# Nanobody mutations at the surface of a Deinococcus DUF6916 protein

A strand glutamate, ringed by serines from the binder, was the most distinctive residue of this site on a DUF6916 domain-containing protein from Deinococcus. The binder was a nanobody (VHH). All structures, and all gains, losses and ties in binding, were computed rather than measured.

Target sequence, possibly a single domain: MTEMLRTLTIDHFKPLIGETFHVQVNPQEAFEVQLAEANLLGGDVLPTSGRRPYSLIFVDSRKRLVPQAIFKVTHPAVGELDIFMVPLQPDARGTVFEVIFT

Starting nanobody, numbered sequentially rather than by an antibody scheme: QVQLVESGGGLVQAGGTLKLSCAASGSISSFNIMAWYRQAPGKQRELVASISLSGSTYYADSVKGRFTISKDNAENTLYLRMNSLKPEDTAVYYCKATRFRRGRLYDYWGQGTQVTVSS

Computed backbone of the complex, before any changes:
Amino acid sequence: MTEMLRTLTIDHFKPLIGETFHVQVNPQEAFEVQLAEANLLGGDVLPTSGRRPYSLIFVDSRKRLVPQAIFKVTHPAVGELDIFMVPLQPDARGTVFEVIFT
Amino acid sequence: QVQLVESGGGLVQAGGTLKLSCAASGSISSFNIMAWYRQAPGKQRELVASISLSGSTYYADSVKGRFTISKDNAENTLYLRMNSLKPEDTAVYYCKATRFRRGRLYDYWGQGTQVTVSS
Repeated sequence: MTEMLRTLTIDHFKPLIGETFHVQVNPQEAFEVQLAEANLLGGDVLPTSGRRPYSLIFVDSRKRLVPQAIFKVTHPAVGELDIFMVPLQPDARGTVFEVIFT
Repeated sequence: QVQLVESGGGLVQAGGTLKLSCAASGSISSFNIMAWYRQAPGKQRELVASISLSGSTYYADSVKGRFTISKDNAENTLYLRMNSLKPEDTAVYYCKATRFRRGRLYDYWGQGTQVTVSS
């Protein structure tokens, strides 16, 4: 699982923009988000990961209130990921989450 | 085990059209992502376009509106139709396929096909 997080690059996510990801909050609660953005962050390829750092922006139009935490996030193209999701200020798309890969 | 072979490159005048093909040795329905990259002389390889298993697409800003990625699962072939070609599109174009299997990503690359756009 951790190995997968180290090998994923922004290019693996770019064609998934607009697609739905499943987020498992706990055994009884899950919700869906859409990948809205994939953005390179500044800087060069990091020697520790072998990739350029990037962020993903996920949105939930149902405006669910969820604290920041590590969630189990699933999509067929990238499998099951335990990723730290950070709620940002909501916008017209609803609740917005940021995930950073370094 | 997986082989990707590009074809359809060549010399074309600016404003022209080319269609690149990437034939896979196996079923392309098993790949989670397929993509076209390009590398111009003195530049790093860059993503041009990609397509997911469900058919969602991504295009680099420099080619959006001019290039179209598509695939044909029956023919096991990925395509890139390139319209309104510009000299800055001159590069070696590479096919890439990504498979997710048993918690790992596997990337496969083709050998590349040269596209040269003359002014």

The glutamate, target E19, accepted hydrogen bonds from binder S52, S54 and S56 in CDR2. Binder I33, Y37, L47, S50 and Y58 covered the target's helical residues D11, H12, K14 and P15, while F100 and L105 in CDR3 met a largely nonpolar patch around target M4. Each candidate was made from and compared with the reference, the best design so far, initially the starting nanobody.

## S54Y and F100I

Predicted binding by the S54Y/F100I candidate resembled that of the reference, which was retained. Binder Y54 exchanged the hydrogen bond to target E19 for packing against E19, H75 and P76, and binder L53 gained contact with target P76 and A77. The smaller I100 kept target M4 and V78 but lost G79. Gains and losses may have cancelled.

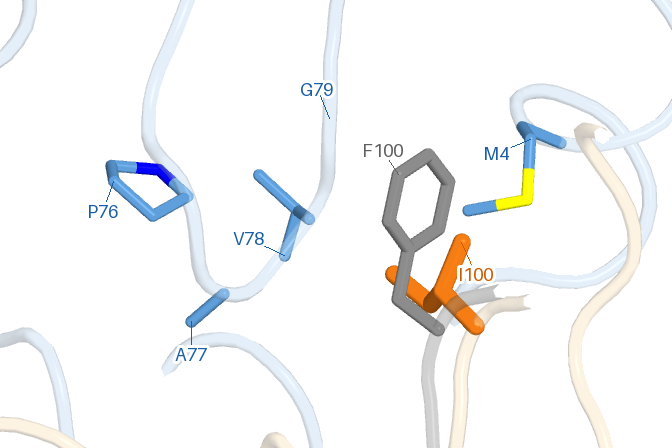
F100I is shown with the old side chain in gray, the new one in orange, and target residues including M4, V78 and G79 in blue. Here and below, any dashes link polar atoms that lie close in one sampled model; the description keeps to bonds found in a majority of the models.

## N32K and S54L

For the N32K/S54L candidate, the interface was predicted to bind better, and it became the reference. Binder K32 stayed against target A77 but lost the hydrogen bond to the P76 backbone. L54 packed against target E19 instead of hydrogen bonding to it, and binder L53 gained contact with target P76 and A77. Added nonpolar packing may have outweighed the lost bonds, although neither mutation was tested alone.

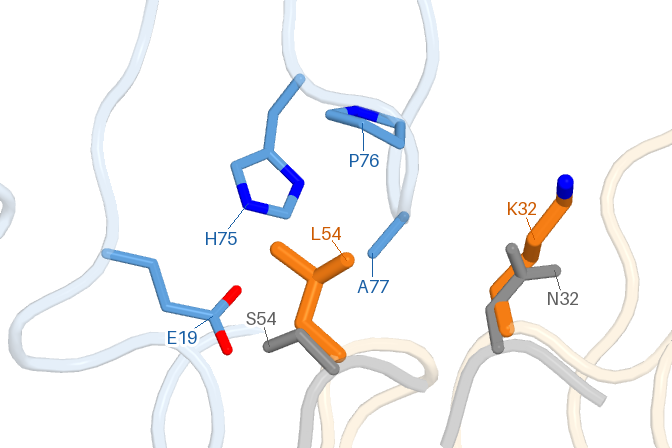
N32K and S54L are shown with target E19, H75, P76 and A77.

## K32R, I33A and L54S

In the calculations, K32R/I33A/L54S appeared to compromise binding severely. The candidate could not be placed reliably, so its contacts were unknown. In the reference, binder K32 had met target A77, I33 had covered H12 and P15, and L54 had met E19. Because serine 54 had been accommodated at the start, the bulky arginine or the shortened side chain at 33 was the likelier cause.

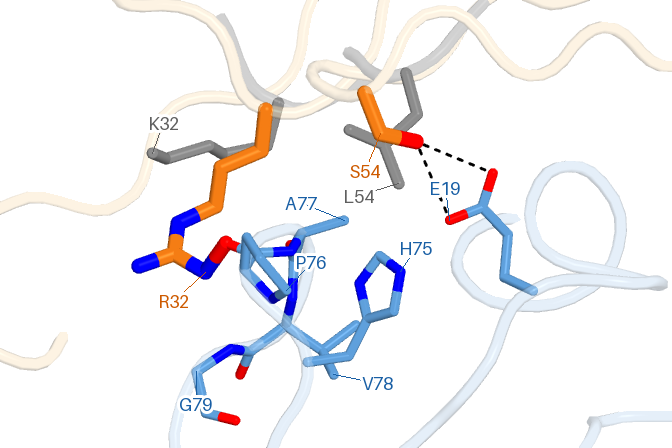
K32R and L54S are shown near target E19, P76 and A77.

## L54G and S56Y

Predicted binding by the L54G/S56Y candidate trailed that of the reference by a wide margin, and no dependable complex emerged. Binder L54 and S56 had both rested against target E19, with S56 also donating a hydrogen bond. Glycine removed a packing side chain, and tyrosine probably held its hydroxyl too far out to replace that of serine.

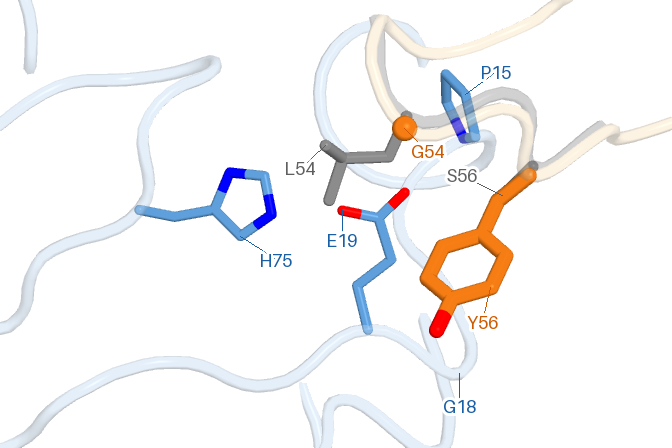
S56Y and L54G are shown with target P15, G18, E19 and H75.

## S50I and R104E

For the S50I/R104E candidate, the modelled interface bound far worse, and its geometry was uncertain. Binder S50 had sat against target P15, where a branched isoleucine may not have fitted. Binder R104 had formed a salt bridge with target E3, so reversing its charge could have turned attraction into repulsion.

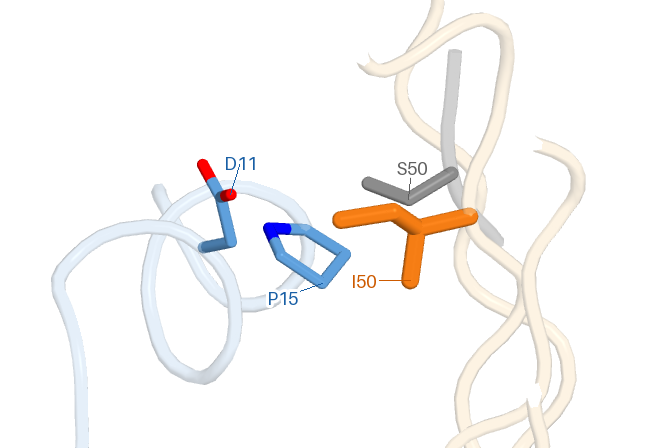
S50I is shown beside target D11 and P15.

## S50N, F100Y and L105M

According to the predictions, S50N/F100Y/L105M weakened binding greatly, leaving no well-defined arrangement. Binder S50 had touched target P15, F100 had met M4, A77 and V78, and L105 had met M4, L8 and H12. Crowding at the proline, or a hydroxyl and a more flexible chain on the nonpolar patch, might have been responsible.

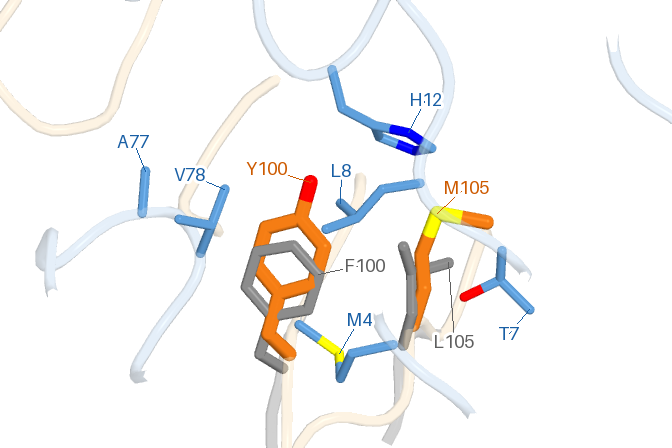
F100Y and L105M are overlaid on the reference pose near target M4, L8, H12 and V78.

## K32N, L54G and S56Y

Computed binding by the K32N/L54G/S56Y candidate fell far below that of the reference, and its placement was unreliable. Returning the original asparagine to binder position 32, beside target A77, did not rescue the L54G/S56Y pair. This again suggested that the pair disrupted packing and hydrogen bonding around target E19.

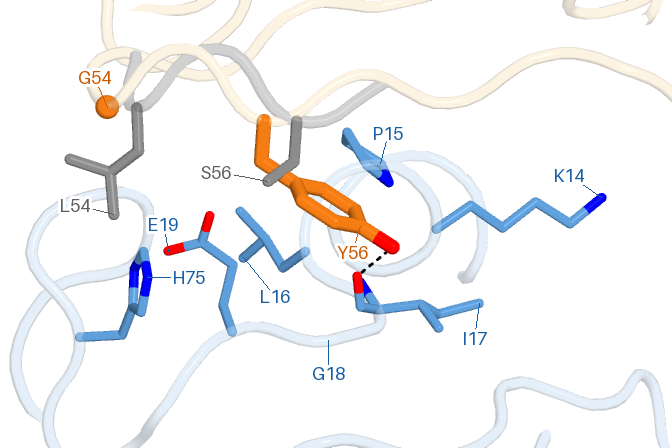
S56Y and L54G are shown with target K14 through E19 and H75.

## K32N, Y58W and D107T

For the K32N/Y58W/D107T candidate, the interface was predicted to bind better, and all three mutations joined L54 in the new reference. Binder N32 regained the hydrogen bond to the target P76 backbone while still touching A77. W58 lost tyrosine's hydrogen bond to target K14 but kept the packing against K14 and P15, which its broader ring may have covered better. Binder D107 had only grazed target H12, and T107 made no persistent contact.

Elsewhere, binder L53 lost its packing against target P76 and A77, as did binder T98 against H12. The contacts therefore explained the gain only partly, and no single mutation could be credited.

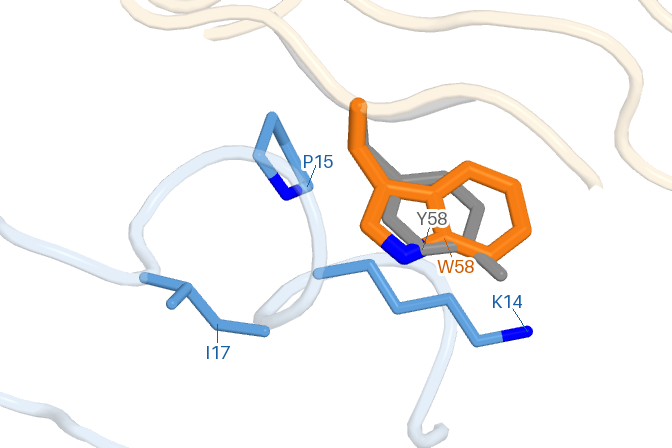
Y58W is shown with target K14, P15 and I17.

## I51V, S56T and L105I

In the calculations, I51V/S56T/L105I appeared to impair binding sharply, and no trustworthy complex was obtained. Binder I51 had only brushed target P15, whereas S56 had hydrogen bonded to E19 and L105 had rested on H12. Though conservative, threonine and isoleucine both branch next to the backbone, which may have disturbed closely fitted contacts.

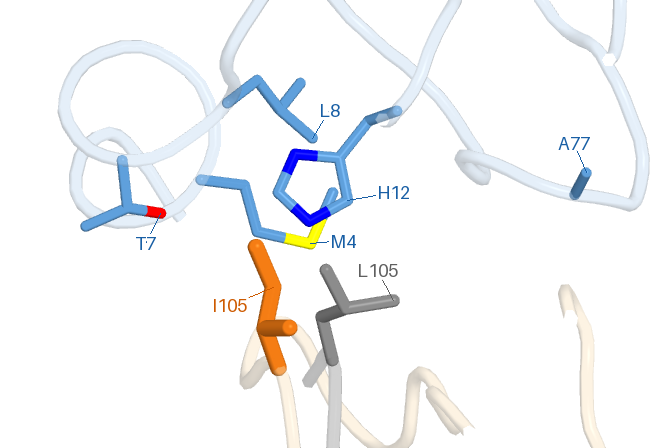
L105I is shown near target M4, L8 and H12.

## S50L and F100E

Predicted binding by the S50L/F100E candidate lagged far behind that of the reference, with no settled orientation. Leucine added bulk where binder S50 had met target P15. Glutamate put a charge where binder F100 had covered target M4, V78 and G79, a surface unlikely to repay the cost of stripping water from a carboxylate.

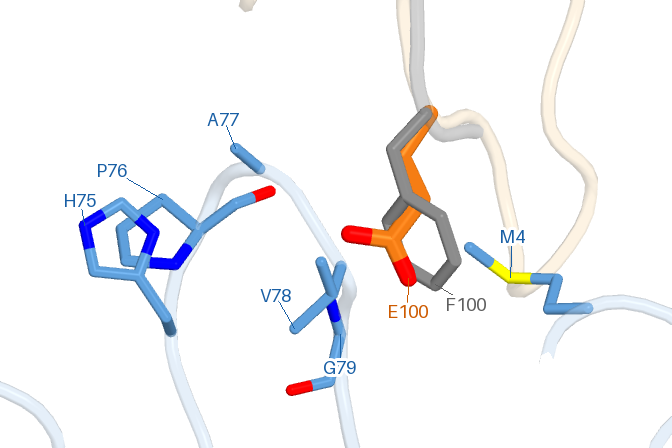
F100E is overlaid on the reference pose near target M4, V78 and G79.

## I33L and L105V

For the I33L/L105V candidate, the computed interface bound much worse, and its contacts could not be assigned. Binder I33 had fitted against target H12, P15 and L16, and L105 had also met H12. Both replacements were hydrophobic, suggesting that shape and reach mattered around this histidine as well as nonpolar character.

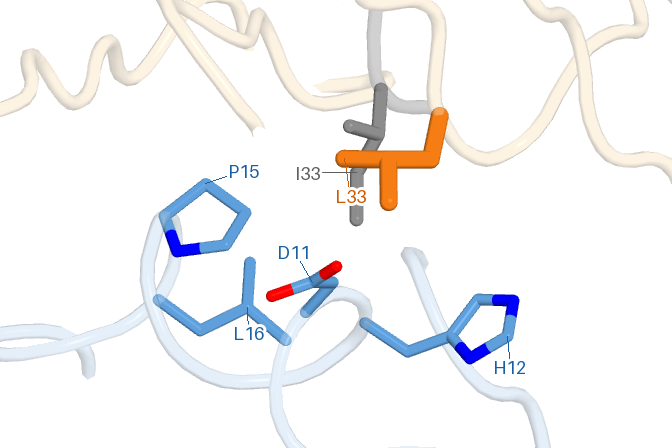
I33L is shown with target D11, H12, P15 and L16.

## S50R, S52A and T98S

As modelled, S50R/S52A/T98S appeared to damage binding heavily and gave no credible placement. Arginine was probably too large for the space binder S50 had occupied beside target P15, and alanine lacked the hydroxyl through which binder S52 had bonded to target E19. Binder T98 had made only glancing contact with target H12.

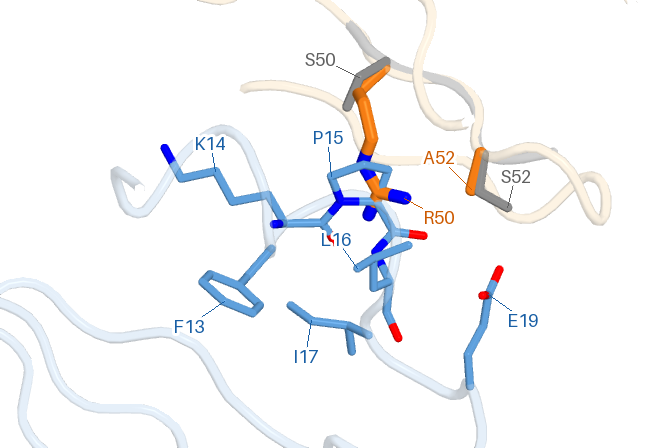
S50R and S52A are overlaid on the reference pose near target P15 and E19.

## I33G, L54G and F100L

Expected binding by the I33G/L54G/F100L candidate fell far short of the reference, and the complex was poorly defined. The mutations removed nonpolar bulk that had met target H12, P15 and L16 (binder I33), E19 (L54), and M4, V78 and G79 (F100). The glycines may also have loosened their loops.

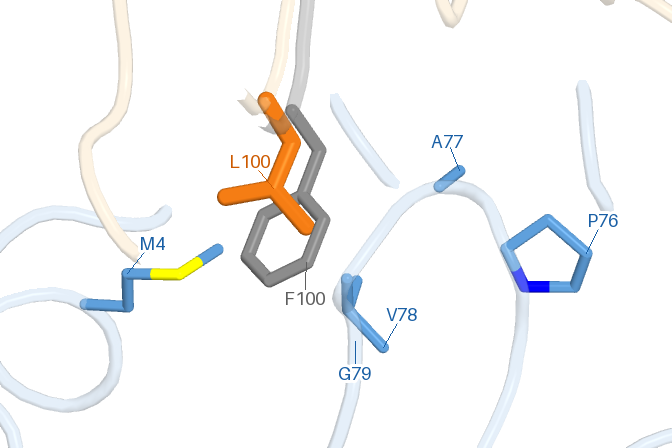
F100L is overlaid on the reference pose beside target M4 and P76 through G79.

## N32D, L54N and F100N

For the N32D/L54N/F100N candidate, the interface was predicted to bind far worse, without a reliable geometry. Aspartate lacked the amide donor with which binder N32 had presumably bonded to the target P76 backbone. The asparagines put polar groups where binder L54 had leaned on target E19 and F100 on M4, V78 and G79, probably sacrificing packing.

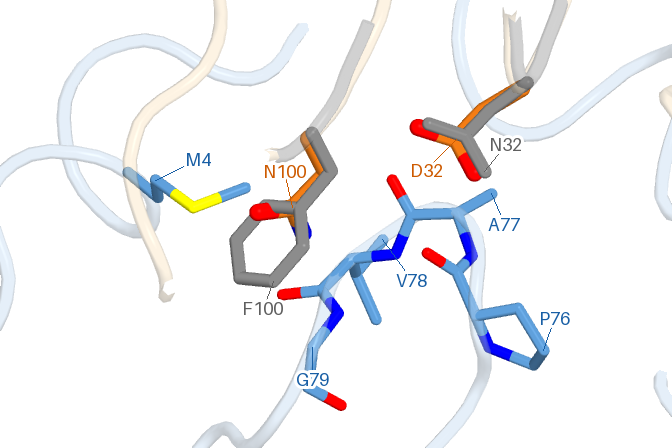
F100N and N32D are overlaid on the reference pose near target M4, P76, A77 and V78.

## S52M and S56D

In the calculations, S52M/S56D appeared to reduce binding drastically, and the candidate's position on the target was unresolved. Binder S52 and S56 had each donated a hydrogen bond to target E19. Neither new side chain could readily do so, and aspartate probably also repelled the glutamate.

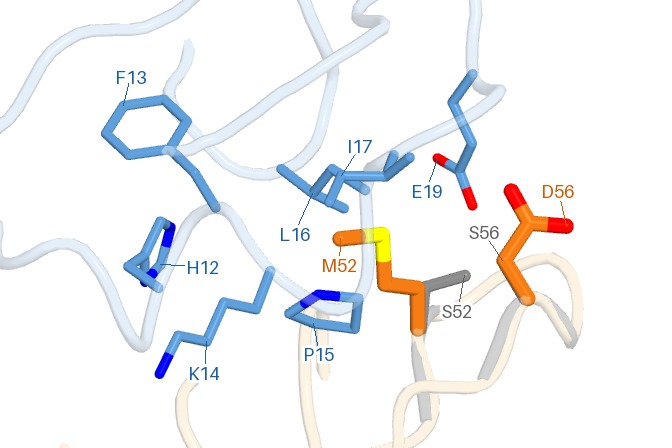
S56D and S52M are overlaid on the reference pose near target P15, L16 and E19.

## L54Y, W58H and F100Y

Predicted binding by the L54Y/W58H/F100Y candidate trailed far behind that of the reference. Yet binder Y54 kept target E19 and added P76, H58 kept K14 and P15, and Y100 kept M4, V78 and G79. Binder I33 also gained target A77. These contacts did not explain the loss, although a smaller, more polar ring at 58 or a partly buried hydroxyl at 100 could have contributed.

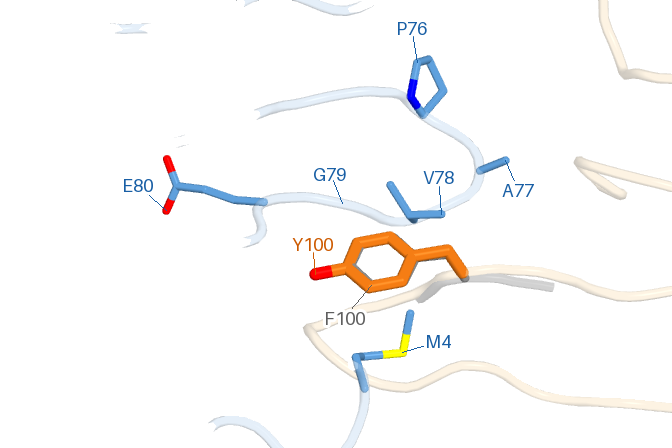
F100Y is shown with target M4 and P76 through E80.

## S50E and S56G

For the S50E/S56G candidate, the modelled interface bound much worse, and no clear complex formed. Glutamate brought bulk and charge to the spot where binder S50 had touched target P15, and may have been repelled by target D11. Glycine removed the hydroxyl that binder S56 had offered to target E19.

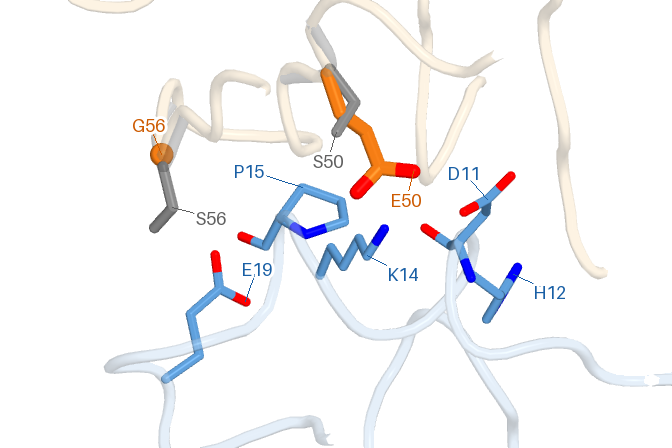
S50E and S56G are overlaid on the reference pose near target D11, P15 and E19.

## N32R, I33V and L105F

According to the predictions, N32R/I33V/L105F compromised binding severely and left the arrangement in doubt. Binder N32 had bonded to the target P76 backbone, a contact that the longer arginine may have overshot. Binder I33 and L105 had both met target H12, so shrinking one while enlarging the other could have spoiled the fit around it.

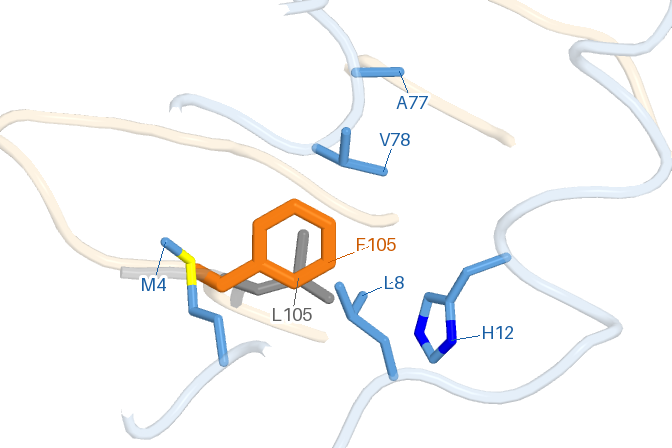
L105F is shown near target M4, L8 and H12.

## N32S and S52D

Computed binding by the N32S/S52D candidate was far weaker than that of the reference, with no convincing placement. Serine at binder position 32 may have been too short to reach the target P76 backbone. Aspartate at binder position 52 replaced a hydrogen bond donor to target E19 with a like charge, which was probably repelled.

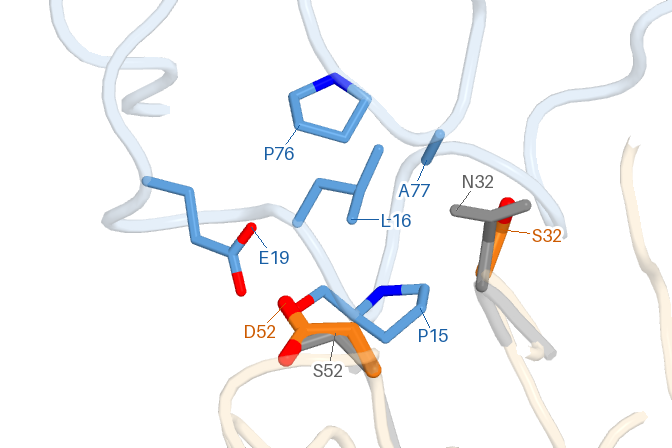
N32S and S52D are overlaid on the reference pose near target E19, P76 and A77.

## S54L, Y58W and D107T relative to the start

The best design overall was the K32N/Y58W/D107T candidate. Because position 32 had returned to asparagine, it differed from the starting nanobody only by S54L, Y58W and D107T. It was predicted to bind far better than the start, with moderate confidence in the modelled interface.

Final nanobody sequence: QVQLVESGGGLVQAGGTLKLSCAASGSISSFNIMAWYRQAPGKQRELVASISLLGSTWYADSVKGRFTISKDNAENTLYLRMNSLKPEDTAVYYCKATRFRRGRLYTYWGQGTQVTVSS

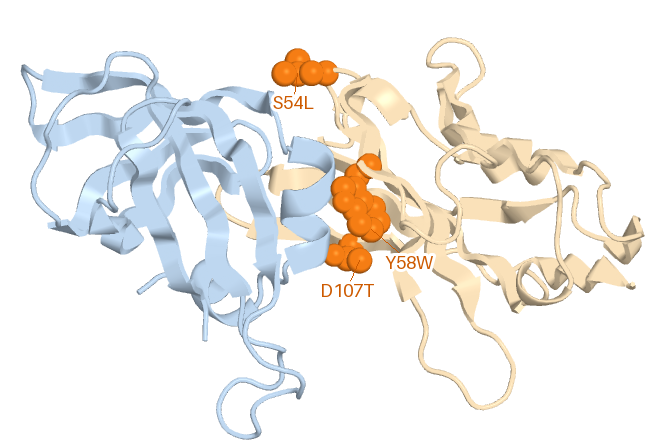
The final complex is shown with the target in pale blue, the binder in pale orange, and the side chains changed by S54L, Y58W and D107T as orange spheres.

## What the predictions favored

Because mutations always came in groups, the preference at each position remained an inference. Around target E19, the predictions favored small hydroxyl donors at binder positions 52 and 56, with leucine packing at 54. Along the target helix, they favored isoleucine at 33 against H12, P15 and L16, a small serine at 50 against P15, a large aromatic ring at 58 over K14 and P15, and leucine at 105 against H12. Binder Y37 and L47 held target D11 and were never varied.

The target patch of M4, V78 and G79 suited a nonpolar side chain at binder position 100, where phenylalanine was retained and isoleucine was tolerated alongside S54Y. Asparagine at 32 supplied a hydrogen bond to the target P76 backbone, although lysine was also accommodated.

The predictions disfavored candidates with larger residues at 50, acidic residues at 52 or 56, glycine at 54, or polar groups at 100. Even conservative replacements at 33, 56 and 105 occurred only in candidates predicted to bind far worse, which argued for preserving side-chain shape as well as chemistry there.